Shaping a minibinder against a Sphingobacterium response regulator domain

An exposed hydrophobic patch bordered by charges poses a double problem: a binder must shield it from water while finding partners for the polar groups it covers. On this response regulatory domain-containing protein from Sphingobacterium, the site combined a helix bearing aliphatic and aromatic side chains with loops containing aspartate, lysine, serine and proline. All complexes described here were modeled, and every binding outcome is a prediction drawn from them, not a measurement.

Target sequence: MVKTLKMVICVVDDDPIFHYVCKVNFSLLSKNLELITFFDGRQAYDYFIARSEQGKSLPDVLLVDINMPIMNGWELVDHLSNKQLLQATKLYIVSSSVSPEDSFRSLSKKEVTSYVTKPLLKENFEAICQSDKDQI

Starting 75-residue binder: MIRLFDEEEEREIAKELIRRAERLFGKNGDEFFREIRKLADSEDNLPKIILILYQIIQNYEQGRDFDFEIYFLDQ

Predicted starting complex, target first:
């Protein structure tokens, strides 16, 4: 029964309102969450690289919007995966529309925990928080 | 209730969401905005109002037919 671990959730999305929506919903579920937000994939990539080079822990959860202007979500995922920086991170792909191509791509990548379409519902946020707690 | 941003930032978010809704609904949105104003008057929780607006707009922009309008009004 662990209540002291702080889960770090990283959200990468070019819409600041989505960042706000995530902060509110996650805060309603737990006070032991830290949310880190980036507006594009390059900023998120640089963050992961810098933390890895400093020997610091990486986020427990990464939510990535697919459609971003500066290093889209798939480019970010591929770059992080090539550096082996997603091994301890649960990756959720977020999209504003249902795309068979993106859905199939999500299923074919071992790094992807789930593909979720916007708007994220309460049960989506709950699942994200609970999936990390179910680890031994 | 969550105070993750100051109130001025939340008001700017709400203003932006209203602008998005105005573009989506145009003149036919007057009844929708009247109902949103009633909600804001009866619900003294700006974050909740923002969440409801965001979900409505997201589903409408995506052409999805969700029955989502009550998920955040009465929990």
């Amino acid at each position: 029964m662990v209540k002291t671990l702080k889960m770090v959730i990283c959200v990468v999305d070019d819409d600041p309102i989505f960042h706000y929506v995530c902060k509110v919903n996650f805060s309603l579920l737990s006070k032991n969450l830290e949310l880190i937000t980036f507006f594009d994939g390059r900023q998120a990539y640089d963050y992961f690289i810098a933390r890895s080079e400093q020997g610091k822990s990486l986020p427990d959860v990464l939510l990535v919007d697919i459609n971003m202007p500066i290093m889209n979500g798939w480019e970010l995922v591929d770059h992080l995966s090539n550096k082996q920086l997603l091994q301890a991170t649960k990756l959720y792909i977020v999209s504003s529309s249902v795309s068979p191509e993106d859905s199939f791509r999500s299923l074919s990548k071992k790094e992807v925990t789930s593909y979720v379409t916007k708007p994220l519902l309460k049960e989506n946020f709950e699942a994200i928080c609970q999936s990390d707690k179910d680890q031994i | 209730m969550i105070r993750l941003f100051d109130e001025e930032e939340e008001r700017e978010i709400a203003k932006e969401l209203i602008r998005r809704a105005e573009r989506l609904f145009g003149k036919n949105g007057d009844e929708f905005f009247r109902e949103i104003r009633k909600l804001a008057d009866s619900e003294d929780n700006l974050p909740k109002i923002i969440l409801i607006l965001y979900q409505i707009i997201q589903n409408y922009e995506q052409g999805r037919d969700f029955d989502f309008e009550i998920y955040f009004l009465d929990q």

The binder initially covered the target's Ile17, Tyr20, Val21 and Val24 with its first and third helices. Its Arg20 formed a salt bridge with target Asp15, and the end of its third helix reached the target's Ser96 and Pro119. Each mutant was made from and compared with the best design so far, called the reference. Swapped residues always belong to the binder.

The first mutant had leucine in place of Ile2 and lysine in place of Leu51, and was predicted to be severely damaging. No reliable complex emerged. Ile2 had lacked a steady contact, whereas Leu51 in the third helix had rested on target Val21 and Val24. Putting a charge against those valines was the likelier cause.

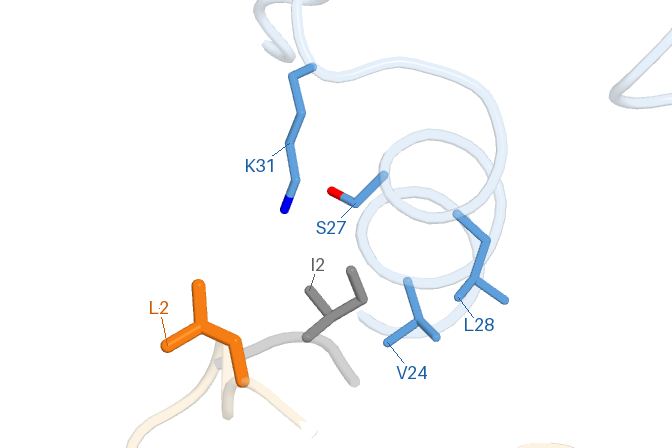
Leucine in place of Ile2, overlaid on the reference pose near target Val24, Ser27, Leu28 and Lys31, with the old side chain gray, the new one orange and target residues blue. In every panel, a dashed line is a polar contact in that particular model; the text counts only contacts that most of the models share.

With aspartate in place of Glu10 and lysine in place of Arg20, the predicted effect was negative, and the binder's placement became uncertain. In the first helix, Glu10 had hydrogen-bonded to target Tyr20 and Arg20 had paired with target Asp15. Both swaps preserved charge but altered reach and geometry, so either could have contributed.

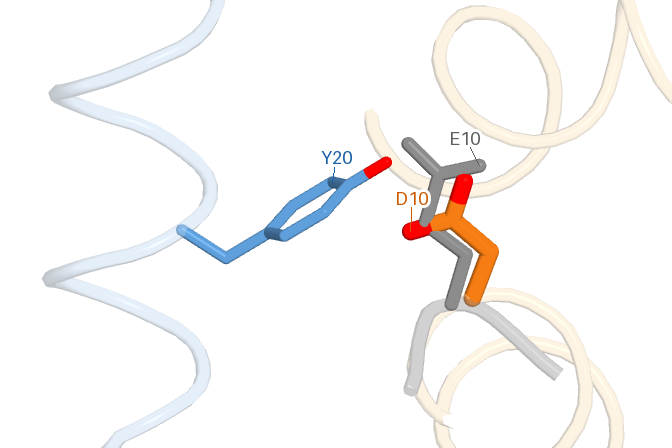
Aspartate in place of Glu10, beside target Tyr20.

Isoleucine in place of Leu4, together with glutamine in place of Arg64, was predicted to be damaging. Leu4 had only grazed target Lys23 and Ser27, while Arg64, in the loop after the third helix, had hydrogen-bonded to target Thr117. The shorter, neutral glutamine may have missed that bond, but the model was too uncertain to tell.

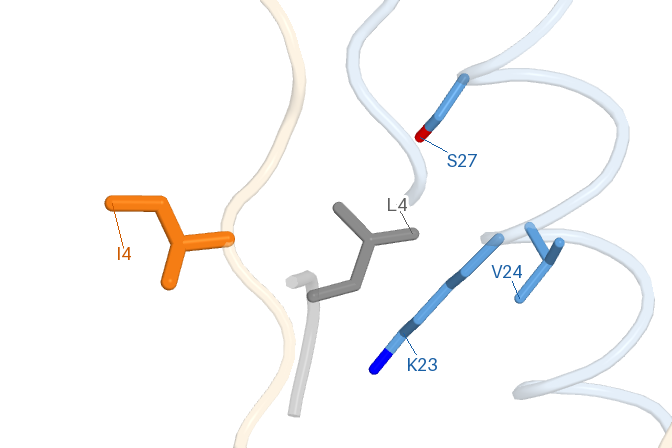
Isoleucine in place of Leu4, near target Lys23, Val24 and Ser27.

A mutant with tyrosine in place of Phe5 and glutamate in place of Gln58 was predicted to be advantageous and became the reference. Phe5, in the N-terminal loop, had lain against target Tyr20 and Lys23, yet the tyrosine made no steady contact in this model. Glu58 kept the glutamine's contact with target Pro119 and added Lys118. A carboxylate near that lysine plausibly helped, although neither swap was tested alone.

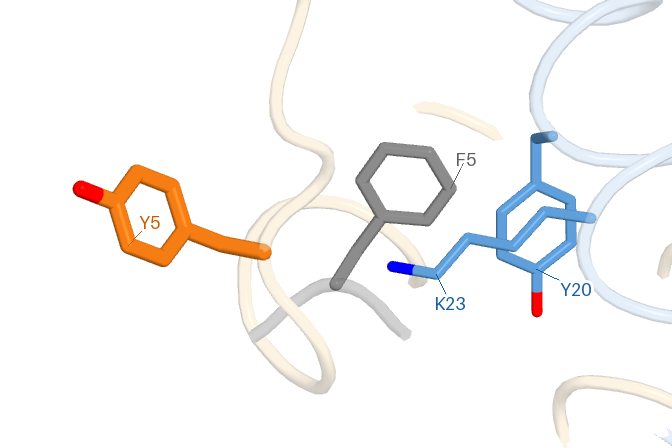
Tyrosine in place of Phe5, with target Tyr20 and Lys23.

Phenylalanine in place of both Leu17 and Ile50, with aspartate in place of Glu58, had a strongly negative predicted effect and left no credible pose. Leu17 had met target Ile17, and Ile50 had met target Tyr20. Two rigid rings may have crowded the target helix, while the shorter acid may have fallen short of target Lys118 and Pro119.

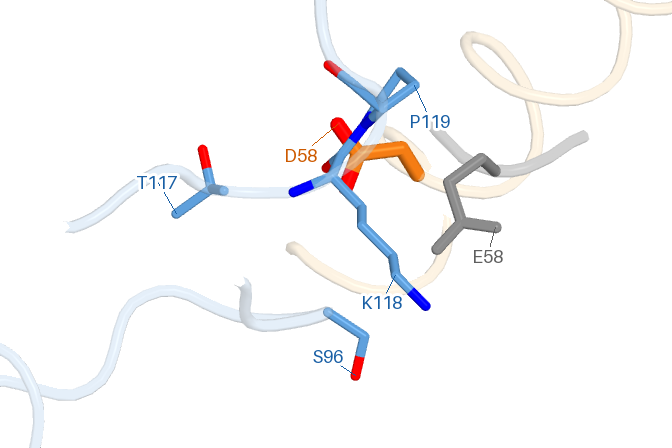
Aspartate in place of Glu58, overlaid on the reference pose near target Ser96, Thr117, Lys118 and Pro119.

Isoleucine in place of Glu16 and lysine in place of Glu61 were together predicted to be very damaging. Ile16 only brushed target Ile17, which the glutamate had packed against, and position 61 had no steady contact before or after. The binder's Arg20 also lost both its salt bridge to target Asp15 and its contact with Ile17. Glu16, one helical turn away, may have helped orient that arginine.

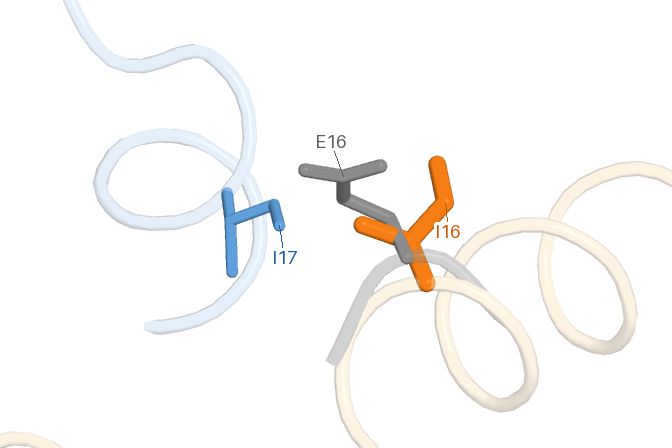
Isoleucine in place of Glu16, beside target Ile17.

The predicted effect was sharply negative for proline in place of Glu10, glutamate in place of Leu51 and asparagine in place of Arg64. The complex could not be modeled with confidence. Proline cannot reproduce the hydrogen bond to target Tyr20, glutamate would bring charge to target Val21, and asparagine might not reach the backbone of target Lys118, Arg64's partner in this reference.

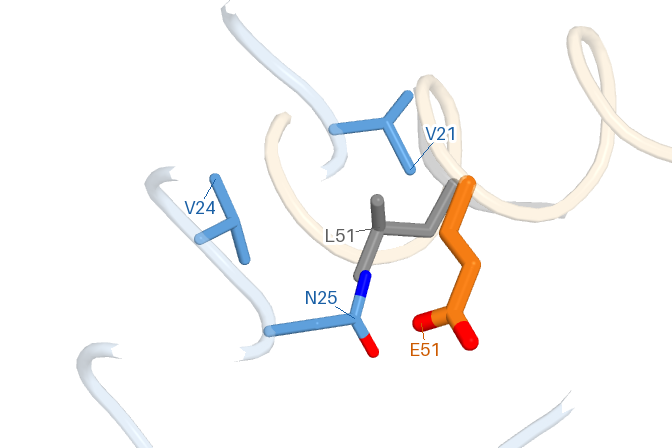
Glutamate in place of Leu51, near target Val21, Val24 and Asn25.

Another mutant combined phenylalanine in place of Leu17, proline in place of Tyr54 and glutamine in place of Arg64. It was predicted to be highly damaging, with no settled binding position. Tyr54 had covered target Ile17 and Val21, and proline would remove that ring and probably distort the third helix. The other swaps risked the contacts with target Ile17 and Lys118.

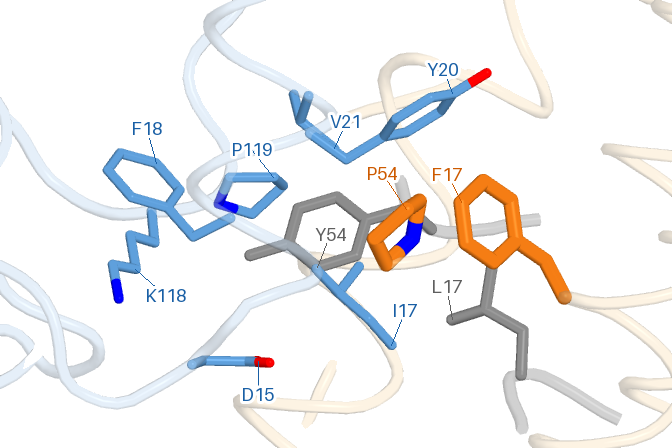
Proline in place of Tyr54 and phenylalanine in place of Leu17, near target Ile17, Phe18, Tyr20 and Val21.

Lysine in place of both Arg20 and Arg64 gave a large negative predicted effect. Lys20 held neither target Asp15 nor Ile17, and Lys64 merely skimmed target Thr117, Lys118 and Pro119, without the backbone hydrogen bond. The binder's Glu16 also left target Ile17, though Ile2 gained target Ser27. Since charge was unchanged, arginine's reach and broad, hydrogen-bonding guanidinium group probably mattered at one or both positions.

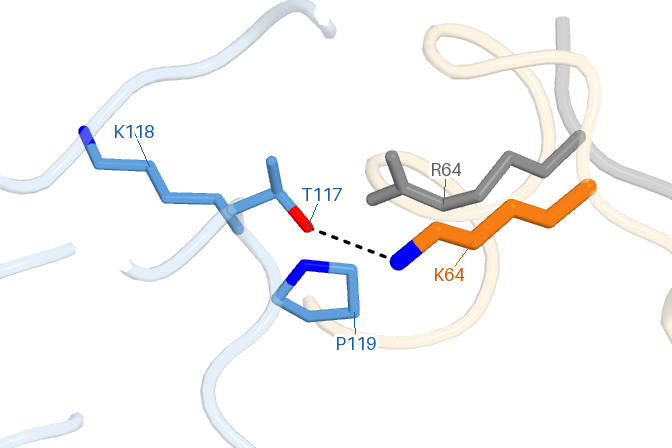
Lysine in place of Arg64, near target Thr117, Lys118 and Pro119.

Alanine in place of Glu10 with leucine in place of Gln55 was predicted to be tolerated, but offered no clear gain and was not kept. Leu55 lay on target Pro119 as the glutamine had. Alanine gave up the hydrogen bond to target Tyr20, but the binder's Glu9 packed against that ring and formed a salt bridge with target Lys23, perhaps compensating. Binder Ile2 gained target Leu28, while Leu4 left Lys23.

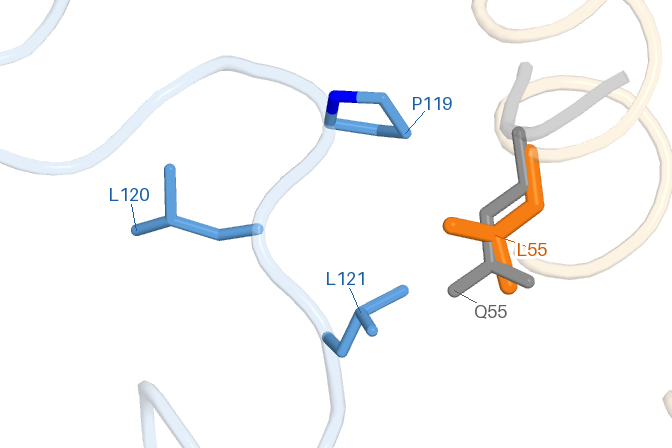
Leucine in place of Gln55, near target Pro119, Leu120 and Leu121.

For asparagine in place of Met1 and tyrosine in place of Glu58, the predicted effect was strongly negative, and no dependable pose was found. Met1 had no steady contact to lose. Suspicion therefore fell on the bulky, neutral ring introduced where glutamate had fitted against target Lys118 and Pro119.

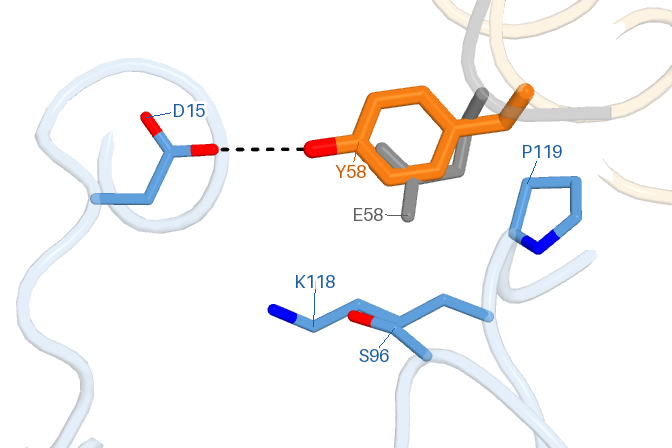
Tyrosine in place of Glu58, near target Asp15, Ser96, Lys118 and Pro119.

Glutamine in place of Leu4, serine in place of Leu51 and proline in place of Glu58 were predicted to be severely damaging as a set. The binder's position was unresolved. The leucines had covered target Lys23 and Val21, respectively, and their polar replacements offered less hydrophobic surface. Proline removed the acid beside target Lys118 and may also have bent the third helix.

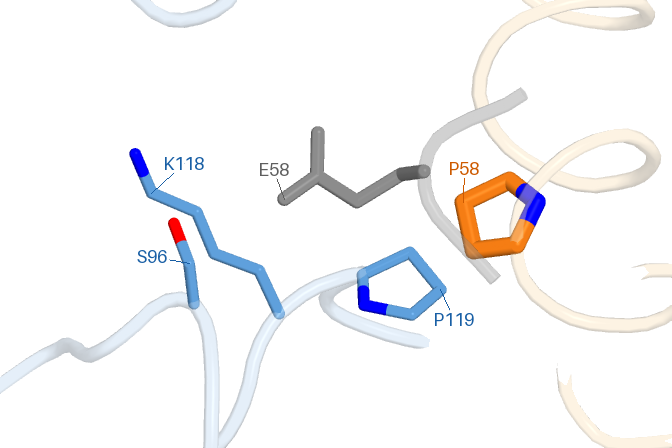
Proline in place of Glu58, near target Ser96, Lys118 and Pro119.

Asparagine in place of Met1, glutamate in place of Pro47 and lysine in place of Glu61 had a positive predicted effect, making this mutant the reference. Pro47 had scarcely reached target Tyr20, whereas Glu47 packed on target Val24, presumably through its methylene groups. Positions 1 and 61 still lacked steady contacts, and binder Gln62 stopped packing on target Ser96. The swaps at 1 and 61 had each appeared in a damaging mutant, showing how companion swaps can obscure an individual effect.

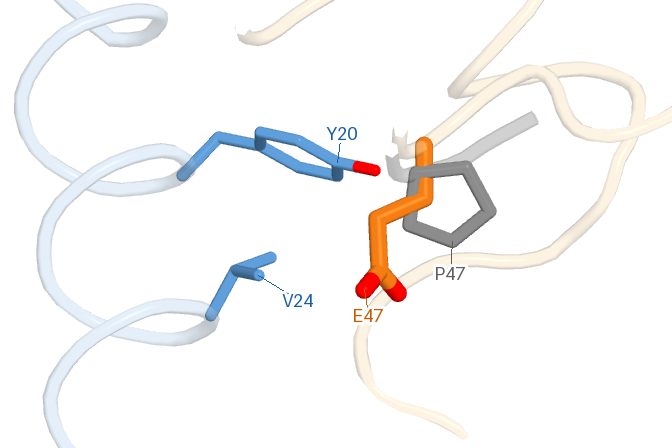
Glutamate in place of Pro47, with target Tyr20 and Val24.

Glutamate in place of Arg3 and alanine in place of Leu17 were predicted to be advantageous, and both passed into the new reference. Glu3 lightly touched target Lys23, where arginine had made no steady contact, and Ala17 retained little of leucine's contact with target Ile17. Binder Glu16 and Leu51 also lost contact with target Ile17 and Val24, respectively. However, the binder's N-terminus settled onto the target: Asn1 made a backbone-to-backbone hydrogen bond with Leu33, and Ile2 packed on Phe26 and Ser27. Reversing a charge near target Lys23 may have encouraged this, or the smaller alanine may have let the binder reseat.

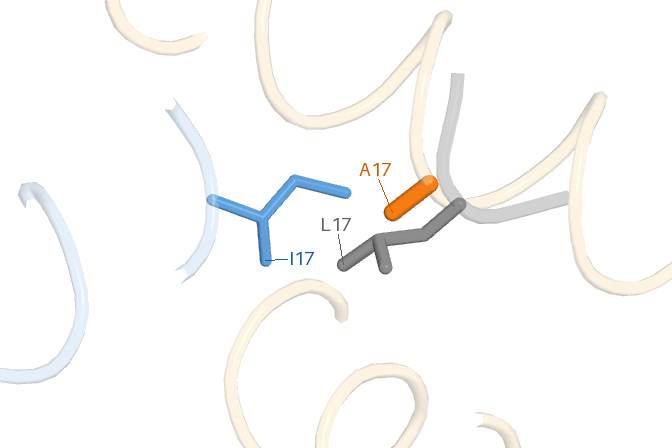
Alanine in place of Leu17, beside target Ile17.

With aspartate in place of Glu10 and serine in place of Gln62, the mutant was predicted to be damaging. Asp10 preserved the hydrogen bond and packing with target Tyr20. Serine, though, was apparently too short to maintain glutamine's bonds to the backbone of target Ser96 and Lys118. Binder Lys61 gained a hydrogen bond to target Ser96, but Asn1 released target Leu33, and Ile2 lost target Lys23 and Phe26.

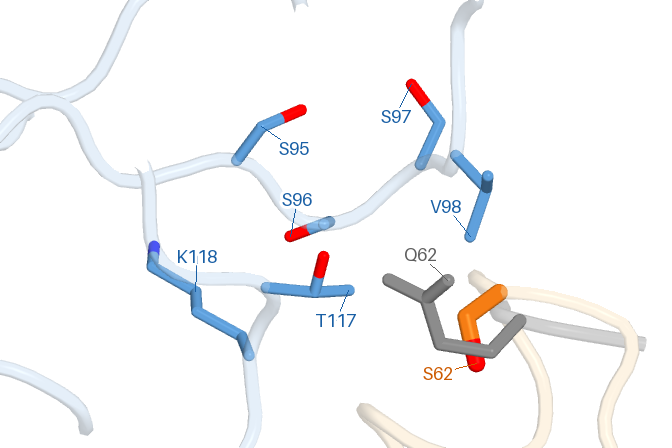
Serine in place of Gln62, near target Ser96, Ser97, Thr117 and Lys118.

Tryptophan in place of Tyr5, histidine in place of Ala17 and serine in place of Ile50 produced a large negative predicted effect and no trustworthy complex. In this reference, Tyr5 lay against target Tyr20 and Lys23, and Ile50 also supported Tyr20. Enlarging one side chain and shrinking the other may have spoiled that fit, while histidine returned bulk beside target Ile17.

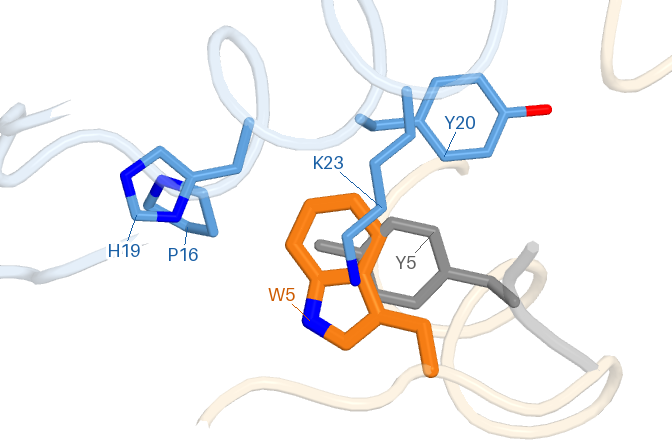
Tryptophan in place of Tyr5, overlaid on the reference pose near target Pro16, His19, Tyr20 and Lys23.

The best design overall was thus the reference carrying Asn1, Glu3, Tyr5, Ala17, Glu47, Glu58 and Lys61. It had a confidently modeled interface and was predicted to bind far better than the starting binder.

Final binder sequence: NIELYDEEEEREIAKEAIRRAERLFGKNGDEFFREIRKLADSEDNLEKIILILYQIIENYKQGRDFDFEIYFLDQ

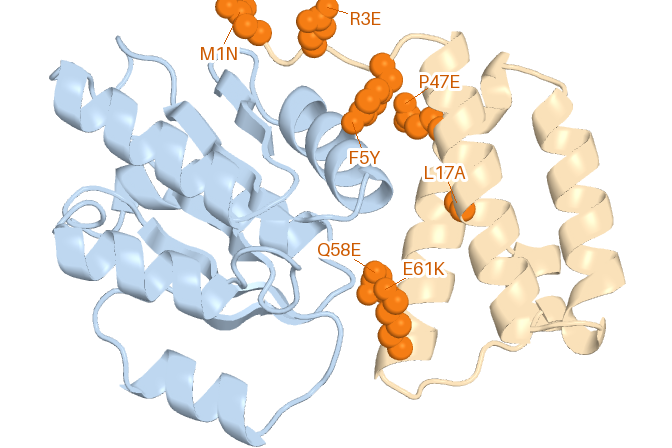
The final complex, with the target pale blue, the binder pale orange and side chains that differ from the start shown as orange spheres.

Taken together, the predictions favored hydrophobic cover for the target's Ile17, Phe18, Tyr20 and Val21, supplied by binder Ile13, Ile50, Leu51 and Tyr54, with Glu47 against target Val24. They also favored an N-terminus laid along the target, with a backbone bond to Leu33, the binder's aliphatic Ile2 against Phe26 and Leu35, and its Leu4 and aromatic Tyr5 against Lys23. The preferred polar partners were long ones: binder Arg20 for target Asp15, Gln62 for the backbone of target Ser96 and Lys118, and Glu58 beside target Lys118 and Pro119, hydrogen-bonding to Ser96 despite the nearby like charge of Asp15. Binder position 10 appeared more forgiving, and alanine sufficed at 17.

Although every swap was judged in combination, the predictions argued against polar or charged residues at binder position 51, rings at 17, proline within the contacting helices, replacing Glu58 or Arg64, and trading Arg20 or Gln62 for a shorter side chain.